A histidine on a short loop sits between a helix and a sheet dotted with glutamates. This is the site a nanobody is designed to recognize on the small ribosomal subunit protein uS8c. Every structure and outcome here is computed, and none is measured.

Target: MVTDNIADMLTRIRNANMVKHEIVEIPGTKMSKAIAEILKEEGFIENFETYTENSNQYLLLSLKYEGQSRERIINKIERVSKPGLRVYANSKTLPLVLNGLGIAIISTSKGVMTNRKAKSLGIGGEVLCYIW

Starting nanobody: QVQLVESGGGSAQPGGSLRLSCAVSGSILILDRMGWFRQAPGKQRELVARIYASDGSTNYADSVKGRFTISRDNGWNTVYLQSNSLKPEDSAVYYCNVVEWIPEYGFNAFYWGQGTQVTVSS

Computed backbone of the complex, before any changes:
Amino acid sequence: MVTDNIADMLTRIRNANMVKHEIVEIPGTKMSKAIAEILKEEGFIENFETYTENSNQYLLLSLKYEGQSRERIINKIERVSKPGLRVYANSKTLPLVLNGLGIAIISTSKGVMTNRKAKSLGIGGEVLCYIW
Amino acid sequence: QVQLVESGGGSAQPGGSLRLSCAVSGSILILDRMGWFRQAPGKQRELVARIYASDGSTNYADSVKGRFTISRDNGWNTVYLQSNSLKPEDSAVYYCNVVEWIPEYGFNAFYWGQGTQVTVSS
């Protein structure tokens, strides 16, 4: 049993990105879908789609590269909060990633969102990961 | 650079049959599975049939069980979908799919063909 589904998702994306692969499969959950939606909205991935096989849902993420050299759009993905070492921030202590050029994904009472959106709503939450 | 080229699509009457083929070229280190997906306008792409390289076992969407059969050649260079007793609901673009296991990096690499249209008249 995978004990940290977010870490598993991020590792699969990181490894596929490292070798510049086009499409990576991620187990589908409410959390993985929410993270994928943010990655798409923030321009880190091209798109994602879902499918079901044997009553299990999966995500297919289309990774993004730019230019003739196929430069990576995602430079780093870092898991922050983990089982056994949770990390929280209030609205005033929300992290700034790469001086605003990256994002933090925050799990809040109003859903999963970026650090910028959480700050604008005046709410904090659990810091899931940084992407830059 | 794995390439997938589908063929065999076209028009059919209800109750008819079509045989879809997908030619697979390029280097695949560890073939995990092959399959067929389909996408009707305005709908999400759905799995239709799967065949696993490890033991040749198959899996089908409930909507096609007993009517569709997935198969392959001995070398896994071509995967087929024999589509019998076609219904208007089977009209869609059908996509060939290959999944490669990348053990060094621990992920499944997905490959799609360009798709072939199947149209079953109402």
């Amino acid at each position: 049993m995978v004990t940290d589904n977010i870490a598993d998702m991020l590792t699969r994306i990181r490894n596929a990105n490292m070798v510049k692969h086009e499409i990576v499969e991620i187990p589908g959950t409410k959390m993985s879908k929410a993270i994928a939606e943010i990655l798409k909205e923030e321009g880190f991935i091209e798109n994602f789609e879902t499918y079901t096989e044997n009553s299990n849902q999966y995500l297919l993420l289309s990774l993004k590269y730019e230019g003739q050299s196929r430069e990576r759009i995602i430079n780093k993905i870092e898991r922050v909060s983990k089982p056994g070492l949770r990390v929280y921030a209030n609205s005033k202590t929300l992290p700034l990633v790469l001086n605003g050029l990256g994002i933090a994904i925050i799990s809040t009472s109003k859903g999963v969102m970026t650090n910028r959106k959480a700050k604008s709503l005046g709410i904090g939450g659990e810091v899931l990961c940084y992407i830059w | 650079q794995v390439q997938l080229v589908e063929s065999g699509g076209g028009s059919a009457q209800p109750g008819g049959s079509l045989r879809l083929s997908c030619a697979v070229s390029g280097s695949i280190l560890i073939l995990d599975r092959m399959g067929w997906f389909r996408q009707a306008p305005g709908k999400q792409r759905e799995l239709v049939a799967r065949i696993y390289a490890s033991d040749g076992s198959t899996n089908y969407a409930d909507s096609v069980k007993g009517r569709f059969t997935i198969s392959r050649d001995n070398g896994w260079n071509t995967v087929y979908l024999q589509s019998n007793s076609l219904k208007p609901e089977d009209s869609a673009v059908y996509y060939c799919n290959v999944v490669e296991w990348i053990p060094e990096y621990g992920f499944n690499a997905f490959y799609w063909g360009q798709g072939t249209q199947v149209t079953v008249s109402s």

Numbering runs sequentially along each chain, without an antibody scheme. All swaps are in the binder, and each mutant is compared with the baseline, the best design so far.

## Mutant 1

Problem: Explain what Arg50Gln+Tyr52Phe+Tyr105Phe+Asn108Leu does to binding.

Solution: It greatly impairs predicted binding, leaving no reliable pose. In CDR2, Arg50 loses the charge and Tyr52 the hydroxyl suited to bonding with target Glu53, a plausible cause. The CDR3 swaps alter a contact with the target helix at 105 and a marginal one at 108.

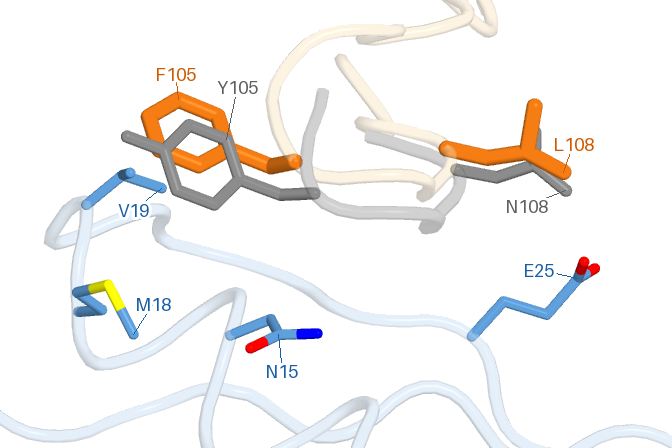
Tyr105Phe+Asn108Leu, overlaid on the baseline pose near target Asn15, Met18, Val19 and Glu25, with old side chains gray, new ones orange and target residues blue. Dashes in these pictures mark polar contacts in a single prediction; the description keeps to bonds found in a majority of the models.

## Mutant 2

Problem: Does Tyr105Met+Phe107His undermine what the baseline does well?

Solution: Yes, severely in the prediction. Tyr105 rests on target Met18 and Val19, and Phe107 on Asn15, Ala16, Val19 and His21. Changing both rings may loosen CDR3, but no dependable pose emerges to show how.

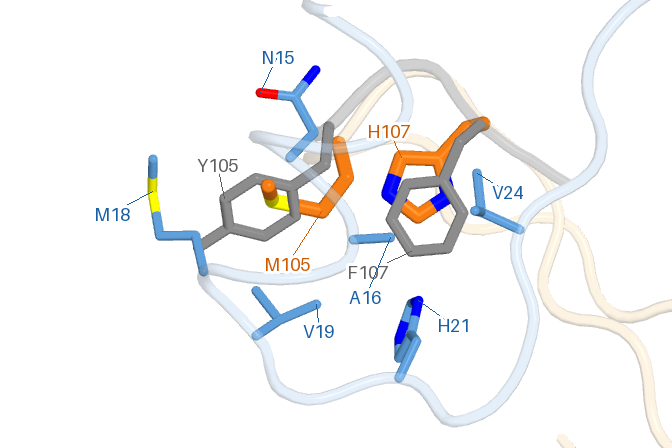
Tyr105Met+Phe107His near target Asn15, Met18, Val19 and His21.

## Mutant 3

Problem: Does Tyr52Phe+Asn108Phe bring stronger binding than the baseline's?

Solution: No, predicted binding weakens sharply and placement becomes uncertain. Phe52 cannot keep the hydrogen bond to target Glu53, while Phe108 adds bulk where asparagine only grazes target Ile23 to Glu25. Either could be responsible.

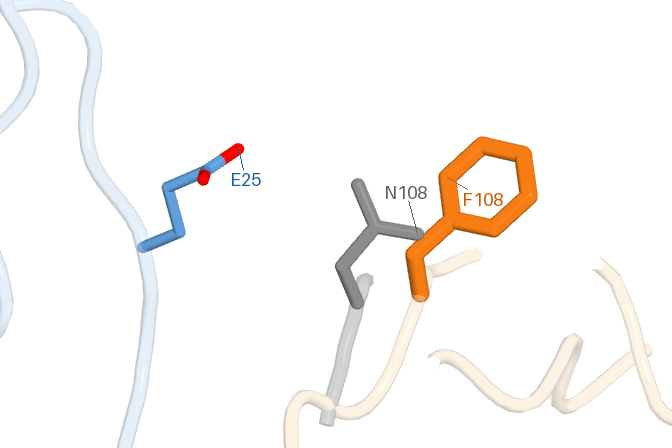
Asn108Phe beside target Glu25.

## Mutant 4

Problem: Gain, loss or no change from Phe107Gln+Asn108Leu?

Solution: A large predicted loss, with no trustworthy pose. Flexible, polar glutamine probably replaces the ring poorly against target Ala16, Val19 and His21, though Leu108 may share the blame.

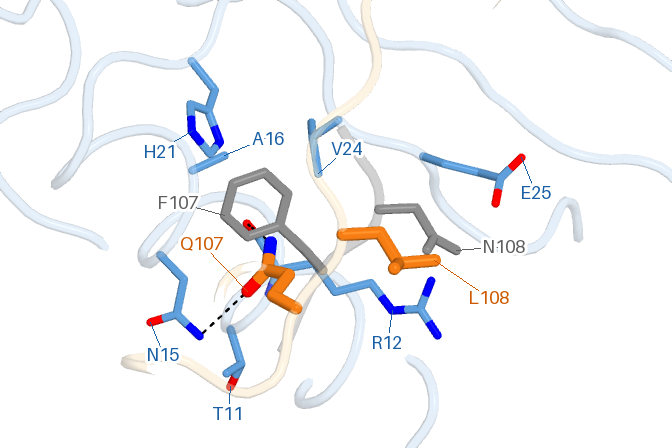
Phe107Gln+Asn108Leu near target Asn15, Ala16, His21 and Glu25.

## Mutant 5

Problem: I'm deciding whether to order Leu29Ser+Tyr105Met. Should it bind better or worse than the baseline?

Solution: Better, by prediction, and both swaps join the baseline. Met105 keeps the backbone hydrogen bond to target Asn15 and lies against Asn15 and Met18, leaving Val19. Binder Phe107 reaches target Arg12, and Phe110 pairs backbones with target Ile23, while binder Gln44 loses its bond to target Thr50. CDR3 may sit more snugly, but Ser29 in CDR1 could also help despite making no steady contact.

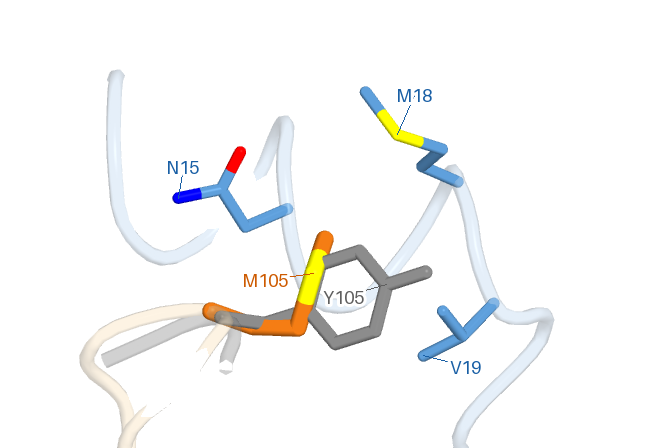
Tyr105Met beside target Asn15, Met18 and Val19.

## Mutant 6

Problem: Explain the effect of Tyr52Asp+Asn108Gly+Tyr111Phe on binding.

Solution: Predicted binding suffers badly, and the pose is unresolved. Tyr52 hydrogen-bonds to target Glu53 and Asn54, whereas aspartate may repel the glutamate. Gly108 could also slacken CDR3, and Phe111 alters a ring touching target His21.

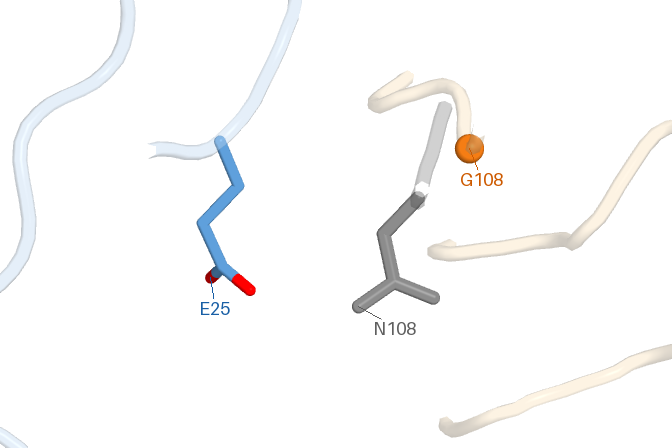
Asn108Gly, overlaid on the baseline pose beside target Glu25.

## Mutant 7

Problem: Does Arg50Asn+Asn59Thr+Gly106Pro undermine the baseline's strengths?

Solution: No, it builds on them with a large predicted gain, and all three swaps are kept. Asn50 trades a salt bridge with target Glu53 for a hydrogen bond. Thr59 switches its bond from target Asn54 to Glu53, against which binder Tyr52 now rests. Pro106 takes over from Met105 in bonding through its backbone to target Asn15, and binder Asn108 pairs backbones with target Glu25, though Phe110 loses some packing. Shorter side chains around Glu53 and a stiffer CDR3 may both help.

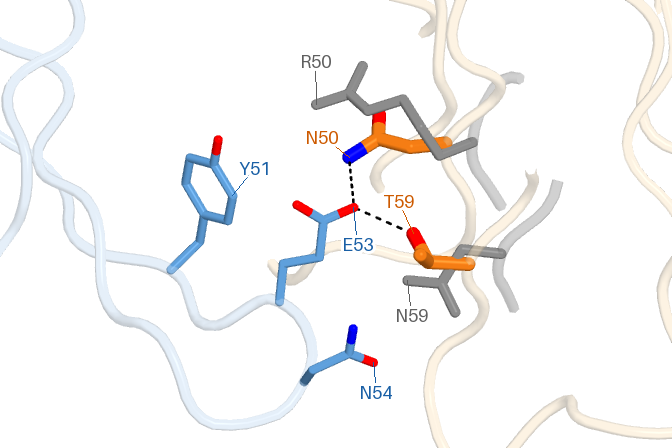
Arg50Asn+Asn59Thr near target Tyr51, Glu53 and Asn54.

## Mutant 8

Problem: Does Asn50Phe+Tyr111Phe strengthen binding?

Solution: No, modelled binding weakens. Phe50 lies against target Tyr51 and Glu53 but cannot hydrogen-bond, and binder Tyr52 loses its packing on Glu53. Phe111 still touches target His21, so position 50 is the likelier cause.

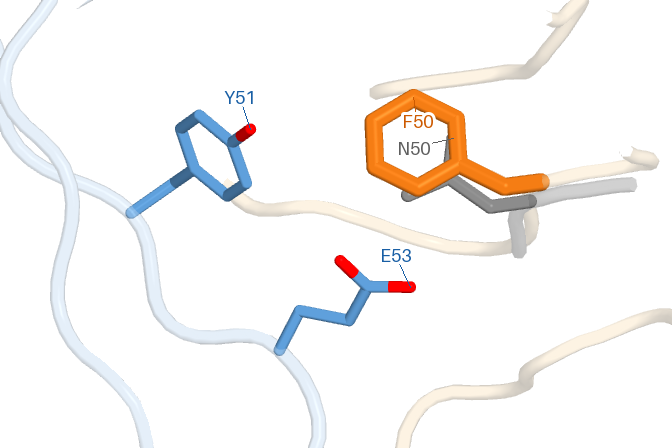
Asn50Phe beside target Tyr51 and Glu53.

## Mutant 9

Problem: Is Asn50Arg+Thr59Asn+Met105Tyr a gain, a loss or no change?

Solution: A large computed loss. Arg50 regains its salt bridge with target Glu53, Asn59 bonds to Glu53 and Asn54, and Tyr105 recovers target Val19. However, the binder loses Tyr52's packing on Glu53, Phe107's on target Arg12 and Asn108's backbone pairing with target Glu25. The longer arginine may shift the whole fit.

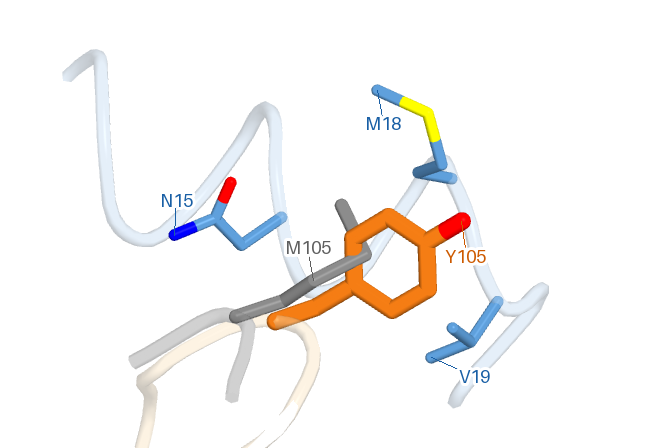
Met105Tyr beside target Asn15, Met18 and Val19.

## Mutant 10

Problem: If I order Arg33Asn+Pro106Glu+Ala109Pro+Tyr111Asp, should I expect better or worse binding?

Solution: Far worse; the model cannot place it reliably. Arg33 in CDR1 forms a salt bridge with target Glu25 and a hydrogen bond to Tyr51, which short, neutral asparagine is unlikely to replace. The other swaps alter CDR3 where it meets target Asn15 and His21, so no single cause stands out.

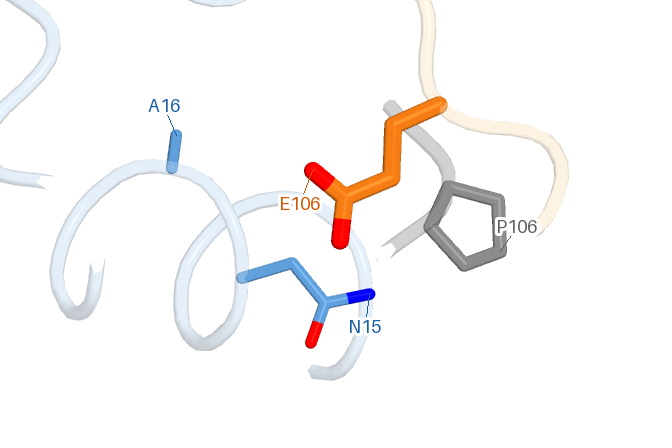
Pro106Glu, overlaid on the baseline pose near target Asn15 and Ala16.

## Mutant 11

Problem: Explain how Phe107Tyr+Ala109Asn affects binding.

Solution: It sharply impairs predicted binding, with no settled pose. Phe107 sits among target Arg12, Asn15, Ala16, Val19, His21 and Val24, perhaps without room for a hydroxyl. Asn109 may likewise crowd His21, which alanine touches.

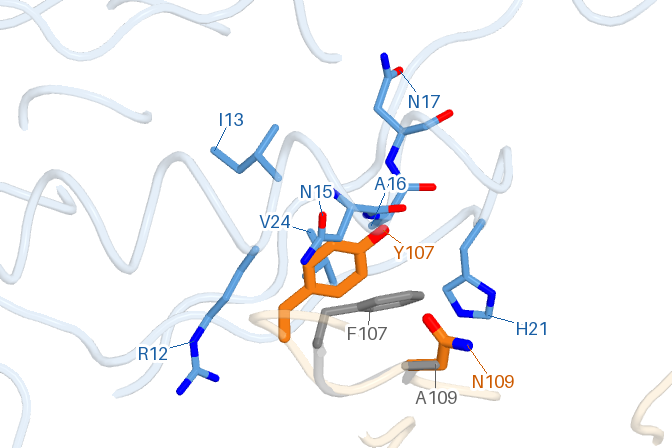
Phe107Tyr+Ala109Asn, overlaid on the baseline pose near target Arg12, Ala16, His21 and Val24.

## Mutant 12

Problem: Does Arg33Asn+Thr59Ser+Phe107Met undermine the baseline?

Solution: Yes, heavily in the model, and docking is uncertain. It removes the charge facing target Glu25, a methyl group beside Glu53 and the ring between the helix and His21. Any of these could matter.

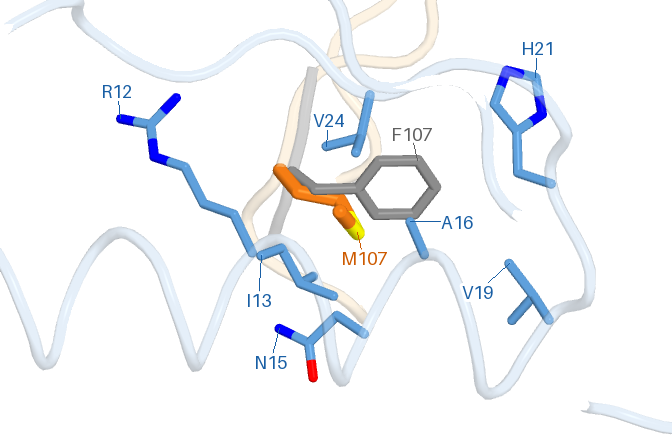
Phe107Met, overlaid on the baseline pose near target Arg12, Ala16, Val19 and His21.

## Mutant 13

Problem: Does Pro106Asn+Phe107Pro produce stronger binding?

Solution: No, predicted binding is much weaker. Asn106 only brushes the helix, losing the bond to target Asn15, and Pro107 falls short of target Val19 and His21. Binder Met105 also leaves target Met18, and Asn108 loses its bonds to target Glu25, suggesting a distorted loop.

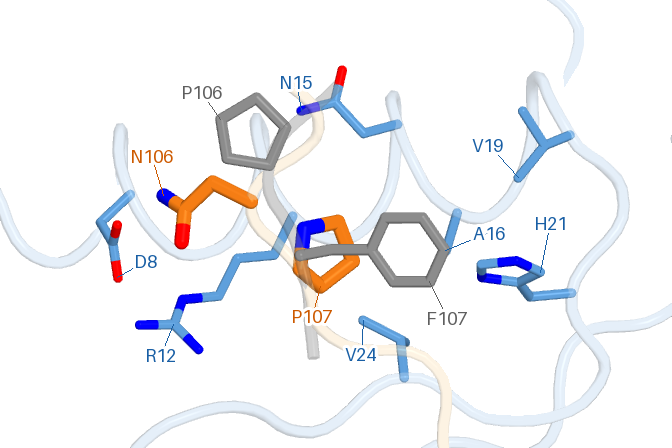
Pro106Asn+Phe107Pro near target Arg12, Asn15, Val19 and His21.

## Mutant 14

Problem: Gain, loss or no change from Asn50Gly+Tyr52Asp+Phe107Leu+Ala109Phe?

Solution: A steep predicted loss, without a credible pose. Two hydrogen-bond donors to target Glu53 disappear, and a like charge arrives. Beside target His21, position 107 loses its ring while 109 gains one, which may also spoil the fit.

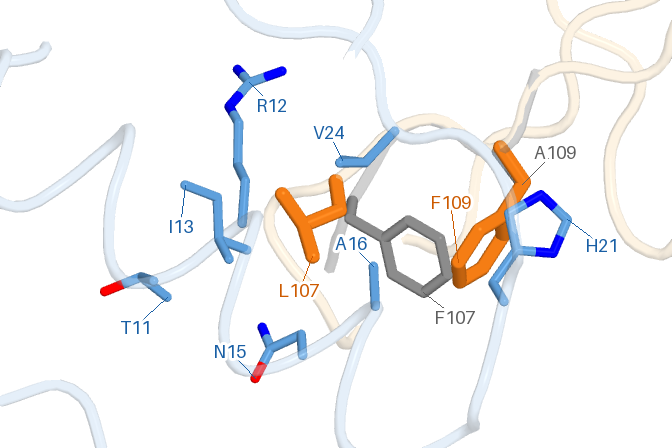
Phe107Leu+Ala109Phe, overlaid on the baseline pose near target Arg12, Ala16, His21 and Val24.

## Mutant 15

Problem: I'm considering ordering Asn50Lys+Tyr52Leu+Phe107Ile+Phe110Met. Is it a better or worse binder?

Solution: Much worse by prediction, with its position in doubt. Lys50 could pair with target Glu53, but Leu52 cannot hydrogen-bond to it. Both CDR3 phenylalanines also go, including Phe110, which covers target Ile23 and Leu60. Losing these flat surfaces probably hurts.

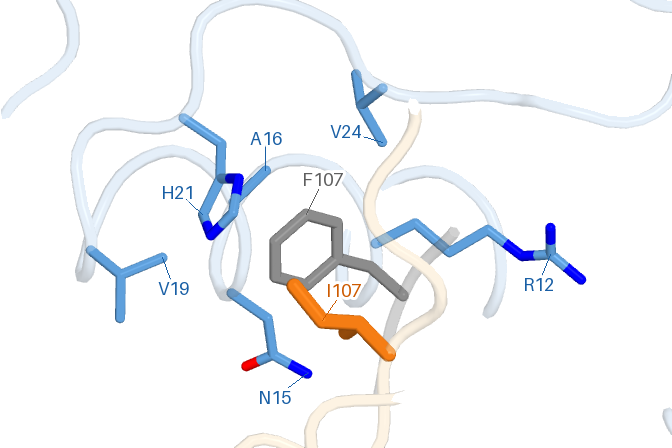
Phe107Ile near target Ala16, Val19, His21 and Val24.

## Mutant 16

Problem: Explain what Thr59Asn+Met105Tyr does to binding.

Solution: It leaves predicted binding about the same, so the baseline stays. Asn59 still engages target Glu53 and adds Asn54, while Tyr105 keeps target Asn15 and Met18 and adds Val19. Mutant 9 differs from this one only by Asn50Arg, which singles out arginine as the cause of that loss.

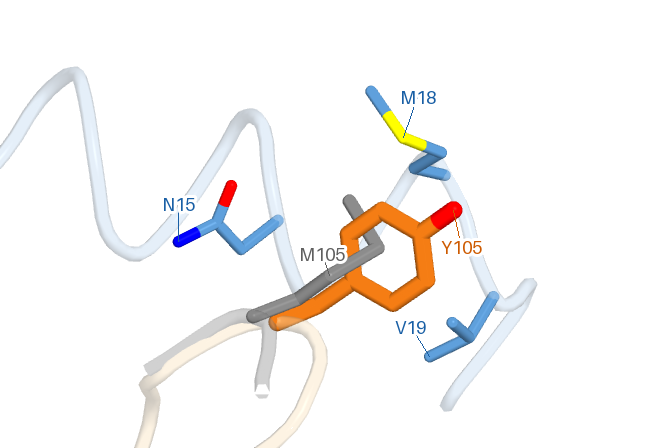
Met105Tyr against target Asn15, Met18 and Val19.

## Mutant 17

Problem: Does Arg33Phe+Thr59Asp+Phe107Thr+Phe110Met undermine the baseline's hold on the target?

Solution: Yes, drastically in the prediction, and no clear pose remains. Phe33 cannot form the salt bridge with target Glu25, and Asp59 may repel target Glu53. The rings facing target His21 and Ile23 are lost too, so blame cannot be divided.

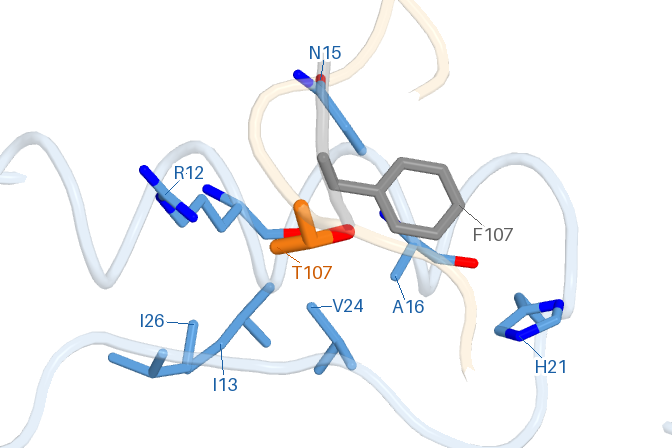
Phe107Thr, overlaid on the baseline pose near target Arg12, Ala16, His21 and Val24.

## Mutant 18

Problem: Does Ala53Ser+Ile102Tyr+Phe107His+Asn108Arg bring stronger binding?

Solution: Yes, predicted binding is stronger, and all four swaps are kept. Tyr102 rests on target Val19 and His21, where isoleucine made no steady contact. His107 keeps most of phenylalanine's packing, gives up Val19 and hydrogen-bonds to His21. Binder Phe110 loses its bond to His21, and Tyr111 its packing there. Arg108 keeps the backbone pairing with target Glu25 but brings a like charge near Arg12. Binder Ser53 makes no steady contact.

No swap is isolated. His107 also appears in unsuccessful mutant 2, so its value may depend on its neighbors, perhaps on Tyr102 covering Val19.

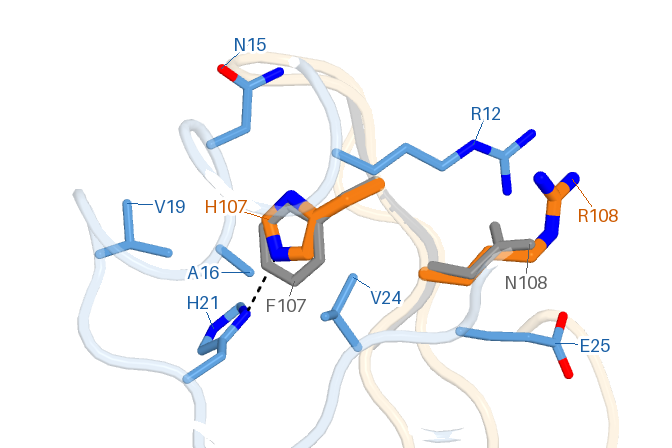
Phe107His+Asn108Arg near target Arg12, Val19, His21 and Glu25.

## What the target wants

Mutant 18 is the best design overall, predicted to bind far better than the start and with a confidently modelled interface.

Its sequence: QVQLVESGGGSAQPGGSLRLSCAVSGSISILDRMGWFRQAPGKQRELVANIYSSDGSTTYADSVKGRFTISRDNGWNTVYLQSNSLKPEDSAVYYCNVVEWYPEMPHRAFYWGQGTQVTVSS

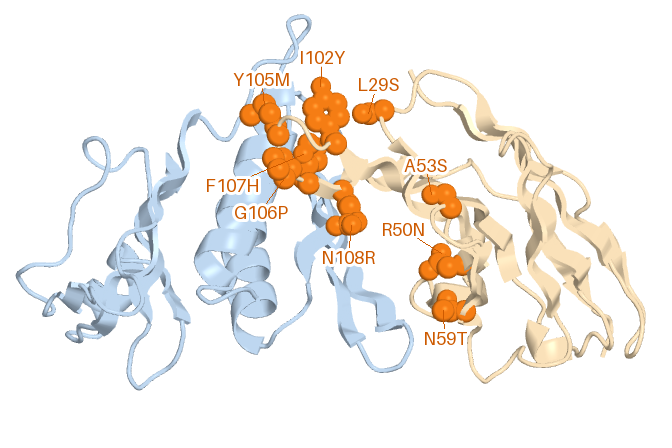
The final complex, with the target pale blue, the binder pale orange and side chains that differ from the start as orange spheres.

On the sheet, the predictions favor neutral hydrogen-bond donors around target Glu53: Asn50, Tyr52, and threonine or asparagine at 59. Binder Arg33 and Arg45 supply positive charge to target Glu25 and Glu49. Framework Phe37 and Leu47 cover target Tyr51, and Trp112 covers target Leu60.

In CDR3, they favor methionine or tyrosine at 105 against the helix, Pro106 beside target Asn15, and a compact aromatic ring at 107, either phenylalanine or, in the right setting, histidine. Binder Tyr102 and the small Ala109 meet target His21, and Phe110 covers target Ile23 and Leu60. The backbones of 108 and 110 pair with the target strand.

The clearest thing to avoid is arginine at 50, despite its salt bridge. Acidic side chains near target Glu53, nonaromatic residues at 107, and removal of binder Arg33, Tyr52 or Phe110 also accompany large predicted losses, though always alongside other swaps.